The target is the 13 kDa ribonucleoprotein-associated protein of Eremothecium gossypii: MSSTPNPKAFPLADAALTQQILDVVQQASNMRQLKKGANEATKTLNRGISEFIIMAADCEPIEILLHLPLLCEDKNVPYVFVPSRVALGRACGVSRPVIAASITTNDASAIKSQIYAVKDKIETLLI

The starting binder is a 122-residue nanobody: QVQLVESGGGVVQAGGSLRLSCAASGSSIIRAFAAWYRQAPGNVRRLVAAIMGLRGVTNYEDSVRGRFTISRDNAENTVSLQMNSLKPEDTAIYYCNVDSLIGDDWVFNDSWGQGTQVTVSS

The predicted pose of the binder on its target:
Amino acid sequence: MSSTPNPKAFPLADAALTQQILDVVQQASNMRQLKKGANEATKTLNRGISEFIIMAADCEPIEILLHLPLLCEDKNVPYVFVPSRVALGRACGVSRPVIAASITTNDASAIKSQIYAVKDKIETLLI
Amino acid sequence: QVQLVESGGGVVQAGGSLRLSCAASGSSIIRAFAAWYRQAPGNVRRLVAAIMGLRGVTNYEDSVRGRFTISRDNAENTVSLQMNSLKPEDTAIYYCNVDSLIGDDWVFNDSWGQGTQVTVSS
């Protein structure tokens, strides 16, 4: 088990919140409300269609992700790190690691309440 | 592009306090990642404290949590590190680091200050 998370990868979700986030990511993927990858996440932020951004704290080098927290701050979009890019990739429905993902806006979504519940918890980490 | 100048280092007895300051020019630190790192002799440079974005979300190395406080001053465009209850193991060169967005473009700006020495005597 890794003993040292990257200190630049903050805020880091605890184990319980991580599982909730990954569950919503999987649901969003099934509902086609998910964009995978740092470039795609960037596009959703610039287009104003992102509900929140998920990043992997074990991305190496972590610096390739750091523009995302800054852009999220600029666009007033919540963001969070989860510990594992492999786990994030599985939640995204792919067999490769994923270092960043974006949950996209859909007002008619069947999972809207689940997305907003997780979004609210992420917001408490950004105070 | 971003120029950083650290100050406030010096020699202090254990239990004492120092305040480090990093003056930035060329870009605003309000919507930036700003951090203090330190490097002890023979060791790698390690993050001590960071402050992120407009909301000012902070992170601290465990060994300094509760003793050090990172802050910034928008009017002076500075980031500061208040160091209380200093210990000999805090002895290091402290470096300021800033990454920022420039306009609507993504820029990873690996800007570092020159370093300021902090020495804590027992």
């Amino acid at each position: 088990m890794s003993s040292t998370p990257n200190p630049k990868a903050f805020p880091l979700a605890d184990a319980a919140l991580t599982q909730q986030i990954l569950d919503v990511v999987q649901q969003a993927s099934n509902m086609r409300q998910l964009k995978k990858g740092a470039n795609e996440a960037t596009k959703t932020l610039n287009r104003g269609i992102s509900e929140f951004i998920i990043m992997a704290a074990d991305c190496e080098p972590i610096e390739i992700l750091l523009h995302l927290p800054l852009l999220c701050e600029d666009k007033n979009v919540p963001y969070v790190f989860v510990p594992s890019r492999v786990a994030l990739g599985r939640a995204c429905g792919v067999s490769r690691p994923v270092i960043a993902a974006s949950i996209t806006t859909n007002d008619a979504s069947a999972i809207k309440s689940q997305i907003y519940a997780v979004k609210d918890k992420i917001e408490t980490l950004l105070i | 592009q971003v120029q950083l100048v650290e100050s406030g280092g010096g020699v202090v007895q254990a239990g004492g306090s120092l305040r480090l300051s990093c003056a930035a020019s060329g870009s605003s630190i309000i919507r930036a990642f700003a951090a203090w790192y330190r490097q002890a002799p023979g060791n790698v440079r390690r993050l001590v404290a960071a402050i992120m974005g407009l909301r000012g979300v902070t992170n601290y190395e465990d060994s300094v949590r509760g003793r050090f406080t990172i802050s910034r001053d928008n009017a002076e465009n500075t980031v500061s590190l208040q160091m209380n209850s200093l210990k000999p193991e805090d002895t290091a060169i402290y470096y300021c680091n800033v990454d920022s967005l420039i306009g609507d473009d993504w820029v990873f700006n690996d800007s570092w200050g020159q370093g300021t020495q902090v020495t804590v005597s027992s």

The site combines a target loop (P7, K8, F10), a helical stretch running from hydrophobic L66, L70 and L71 to acidic E73 and D74, and L126 near the C-terminus. The nanobody meets it with all three CDRs and a little framework. Numbering is sequential along each chain, with no antibody scheme applied. All structures and binding effects here, however plausible, are computed rather than measured.

## Candidate 1: A32L and S100P

A32L in CDR1 with S100P in CDR3 comes out behind the starting design in the prediction. A32 only grazes the target's L70, and S100 has no consistent contact. The model cannot place the variant with confidence. A bulkier leucine or a rigid proline could distort its loop, but the two effects cannot be separated.

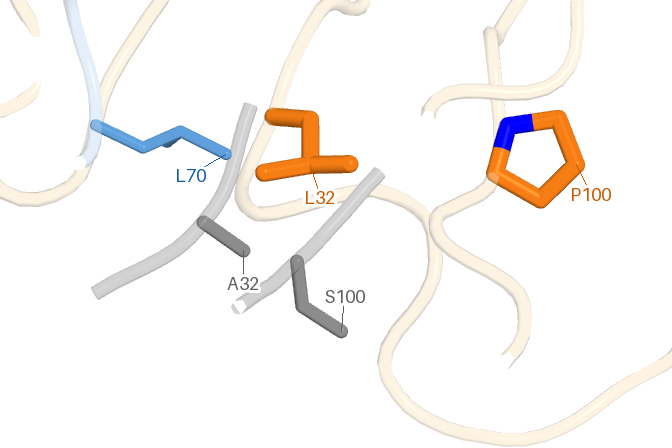
A32L and S100P near target L70, with old side chains in gray, new ones in orange and target residues in blue. Here and below, any dashes link polar atoms that lie close in one sampled model; a bond that most other predictions lack is treated as absent in the text.

## Candidate 2: F33L

F33L, in CDR1, is predicted to boost binding greatly. Leucine lies against the target's K8 and F10, just as phenylalanine does, while the binder's W106 trades target L71 for L66 and L70. The smaller, more flexible side chain may let the surfaces settle together better. This becomes the running best.

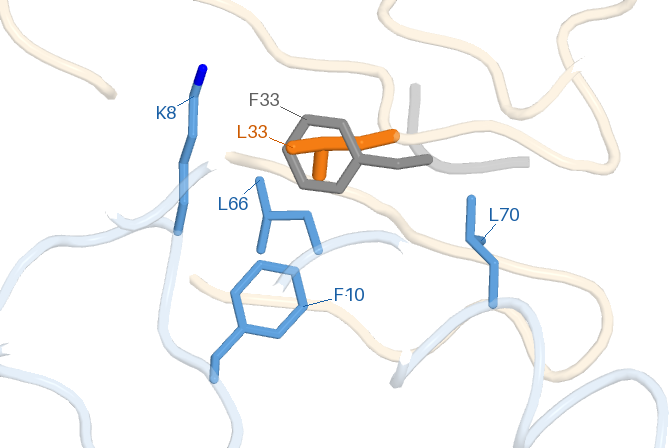
F33L with target K8, F10, L66 and L70.

## Candidate 3: L54K and L101Y

Combining L54K in CDR2 with L101Y in CDR3 leaves predicted binding about level. L54 skims the target's E73 and D74, whereas lysine rests against D74. Tyrosine keeps the leucine's contact with target L70, and the binder's R55 loses its hydrogen bond to target N76. Small gains and losses may cancel, and neither substitution is kept.

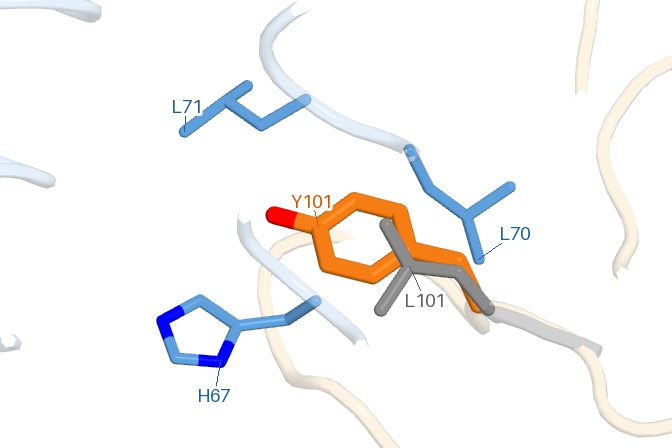
L101Y beside target H67, L70 and L71.

## Candidate 4: M52I

The calculation is essentially indifferent to M52I in CDR2. Methionine touches the target's F10, P69 and L70. The shorter, branched isoleucine keeps F10 and L70 but misses P69, and the binder's L33 slips off F10. Either hydrophobic side chain seems to suit this patch, and the running best is unchanged.

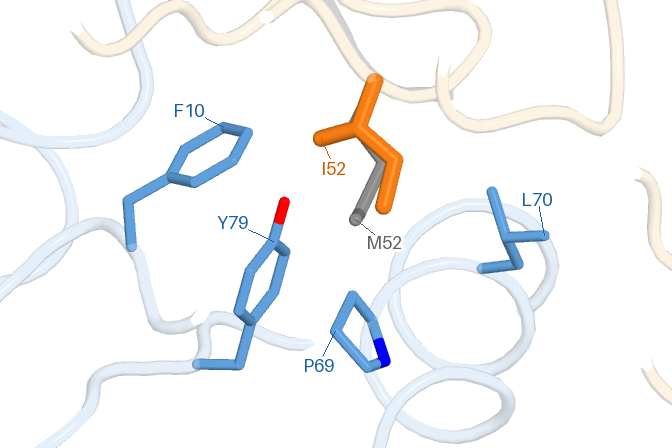
M52I among target F10, P69, L70 and Y79.

## Candidate 5: D99G and F108V

With D99G and F108V, both in CDR3, the nanobody is far less likely to bind, by the model. D99 forms a salt bridge with the target's K8, and F108 leans on target E63. The variant has no reliable pose. Removing the charge, loosening the backbone or losing the ring could each be responsible.

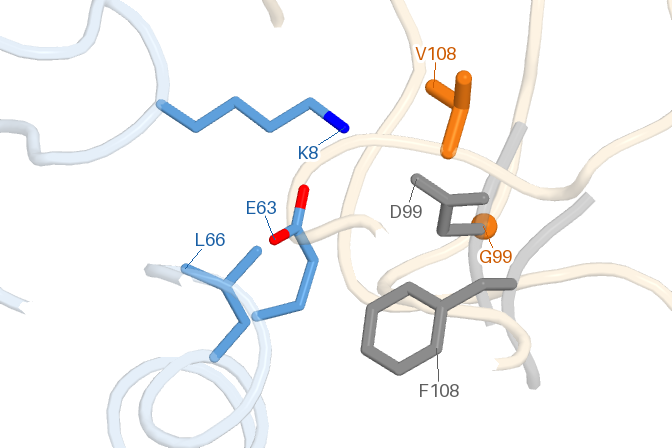
D99G and F108V laid onto the earlier design's pose, with target K8, E63 and L66.

## Candidate 6: R31Y

R31Y, in CDR1, is strongly disfavored by the calculation. In the running best, R31 only brushes the target's L70 and D74, and tyrosine just brushes L70, so these contacts hardly explain the drop. Arginine does form a salt bridge with D74 in the starting design, which suggests that positive charge near this acidic patch matters.

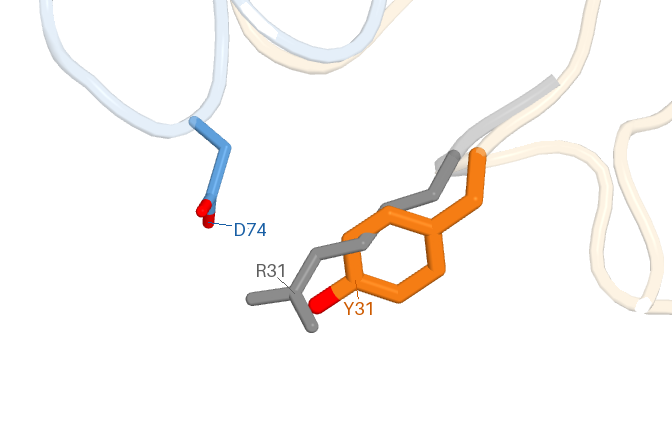
R31Y near target D74.

## Candidate 7: T58G and N59L

The CDR2 pair T58G and N59L comes out far behind in the prediction. T58 scarcely reaches the target's F10, but N59 sits against it and hydrogen bonds to the backbone of target P7. No convincing complex emerges for the variant. Leucine cannot make that bond, though the added flexibility of glycine may also contribute.

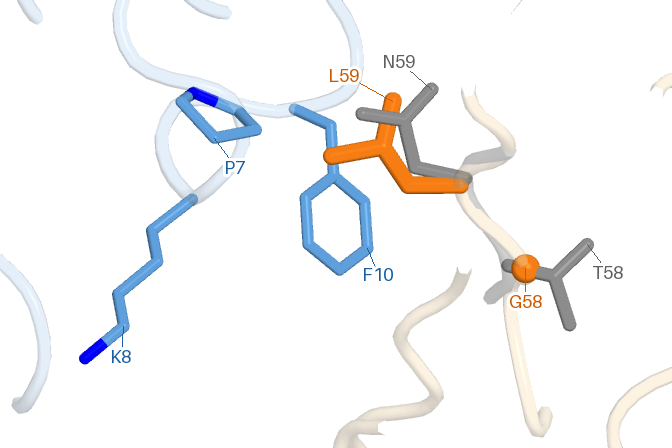
T58G and N59L laid onto the earlier design's pose, with target P7, K8 and F10.

## Candidate 8: M52I and L54K

Together, M52I and L54K in CDR2 are favored by the calculation. I52 again keeps the target's F10 and L70 while giving up P69. Where L54 makes only glancing contact, K54 lies against target D74, hydrogen bonds to its backbone, and uses its own backbone to bond to target E73.

Since M52I alone is neutral, the lysine probably helps, and it suits an acidic surface. It brings no net gain alongside L101Y, however, so the benefit may depend on context. Both substitutions enter the running best.

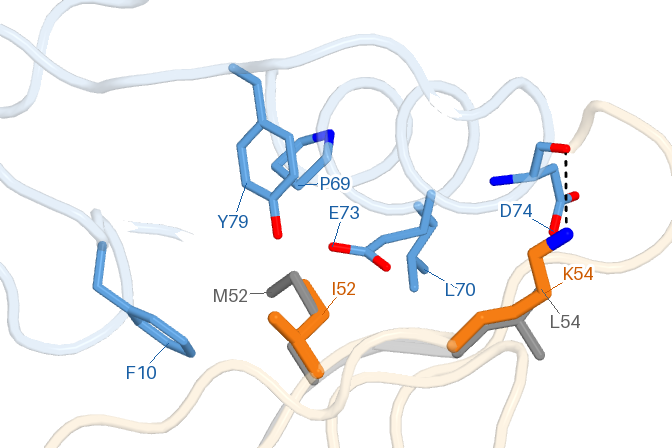
M52I and L54K with target F10, P69, L70, E73, D74 and Y79.

## Candidate 9: N59L and L101R

N59L in CDR2 plus L101R in CDR3 is predicted to diminish binding sharply. N59 again gives up its bond to the target's P7 backbone, and a charged arginine replaces a leucine nestled against target H67, L70 and L71. The pose becomes uncertain. Both candidates carrying N59L fare poorly, but putting charge on this largely hydrophobic patch is an equally plausible cause.

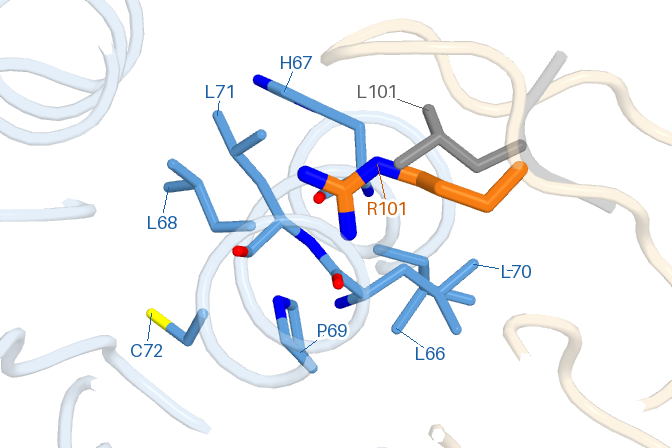
L101R laid onto the earlier design's pose, beside target residues L66 through C72.

## Candidate 10: V57L and D110S

V57L in CDR2 with D110S in CDR3 makes the nanobody more likely to bind, by the model. Leucine retains valine's contacts with the target's F10 and L126 and also reaches P11. Position 110 has no lasting contact before or after.

Elsewhere, the binder's Y37 and N97 engage target K8, I52 gains target P69, and W106 leaves target L66, H67 and L70. Fuller hydrophobic packing at 57 is an appealing explanation, but an indirect effect of D110S cannot be excluded. Both are carried into the running best.

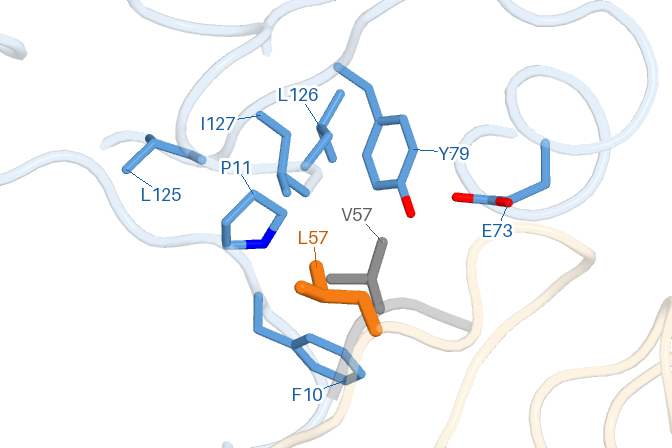
V57L with target F10, P11, L126 and neighboring residues.

## Candidate 11: R55W and L57W

The calculation heavily disfavors R55W with L57W, both in CDR2. R55 forms a salt bridge and a backbone hydrogen bond with the target's E73, bonds to N76 and rests on L126. Tryptophan there only grazes L126. W57 keeps the leucine's contacts and adds a bond to the L126 backbone.

The binder's R31 also loses its salt bridge to target D74, and I52 leaves target P69 and L70. A few new contacts form around the acidic patch, but apparently cannot compensate. Losing R55 is the likelier cause, though crowding by W57 is possible.

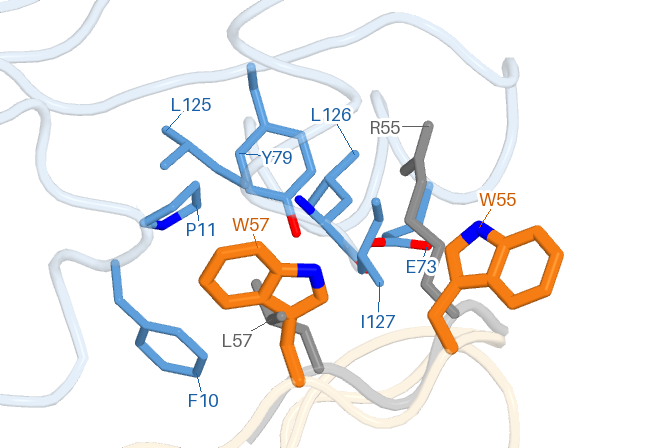
R55W and L57W with target F10, P11, E73 and L126.

## Candidate 12: I52F and L57S

I52F with L57S, again in CDR2, falls far behind in the prediction. I52 spans the target's F10, P69, L70 and E73, whereas phenylalanine touches K8 and F10, away from the helix. Serine keeps F10 but loses P11 and L126, and the binder's L33 and A50 lose F10. Too much bulk at one position, too little at the other, or both may disrupt this hydrophobic cluster.

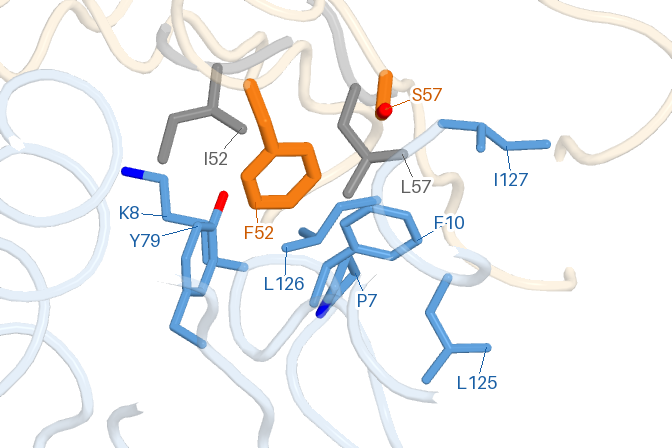
I52F and L57S with target P7, K8, F10 and L126.

## Candidate 13: A50V and G53V

Making A50V and G53V in CDR2 leaves the nanobody about as likely to bind, by the model. V50 adds the target's K8 to alanine's F10 contact, while V53 loses glycine's faint touch on target E73. The binder's R55 gains a bond to the target's L126 backbone, but I52 comes off target P69 and L70. The contacts seem reshuffled more than improved, and the running best stands.

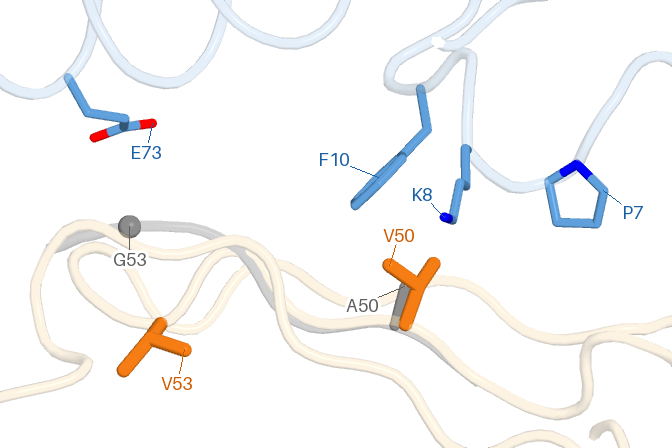
A50V and G53V near target P7, K8, F10 and E73.

## Candidate 14: L57R and D99G

A large drop in binding is predicted for L57R in CDR2 with D99G in CDR3. Arginine brings charge to where leucine meets the target's F10, P11 and L126, and glycine removes the salt bridge to target K8. The model finds no dependable arrangement. D99G now appears in two poor candidates, which casts suspicion on it without isolating it.

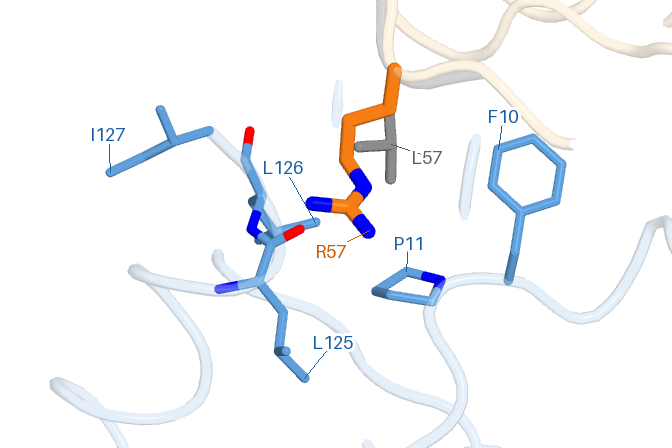
L57R laid onto the earlier design's pose, with target F10, P11, L125, L126 and I127.

## Candidate 15: A32I and L33F

The CDR1 substitutions A32I and L33F are strongly disfavored by the calculation. I32 presses on the target's L70, which alanine only skims. F33 touches target P7 and K8 instead of leucine's K8 and F10.

The binder's K54 gains a salt bridge to target D74 as R31 loses one, and W106 returns to the helix. Meanwhile Y37 loses target K8, and A50 loses target F10. The result agrees with candidate 2 in preferring leucine at 33, although A32I may share the blame.

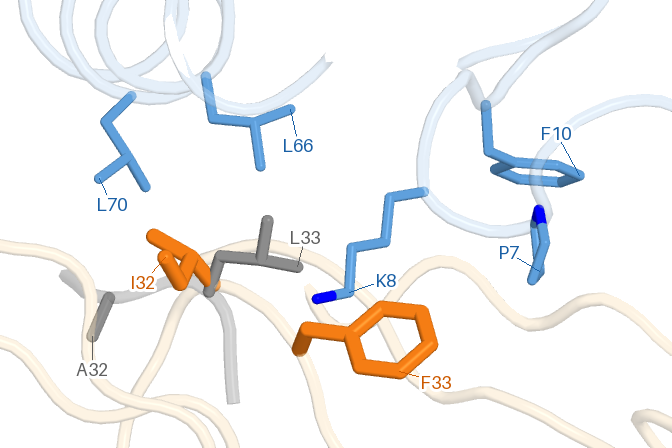
A32I and L33F with target P7, K8, F10, L66 and L70.

## What the predictions favor

The overall best is candidate 10, which carries F33L, M52I, L54K, V57L and D110S. It has a confidently modelled interface and comes out far ahead of the start in the prediction: QVQLVESGGGVVQAGGSLRLSCAASGSSIIRALAAWYRQAPGNVRRLVAAIIGKRGLTNYEDSVRGRFTISRDNAENTVSLQMNSLKPEDTAIYYCNVDSLIGDDWVFNSSWGQGTQVTVSS

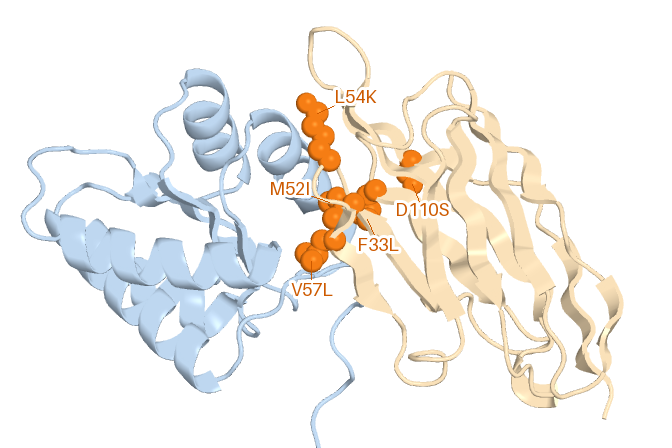
The final complex, with the target in pale blue, the binder in pale orange and side chains that differ from the start as orange spheres.

The predictions favor medium-sized aliphatic side chains around the target's F10: leucine at binder position 33, isoleucine or methionine at 52, and leucine at 57. The evidence is cleanest at 33. Binder L101 and F108 supply hydrophobic cover for the helix around target L70.

Around that core, the favored chemistry is complementary and polar. Binder R31, K54 and R55 face the target's acidic E73 and D74, binder D99 pairs with target K8, and binder N59 bonds to the target's P7 backbone.

The calculations argue against aromatic replacements for R31 or R55, large rings at 33, 52 or 57, serine at 57, arginine at 57 or 101, extra bulk at 32, and removal of N59 or D99. Apart from the single substitutions at 31 and 33, these warnings come from paired changes, so treat them as provisional.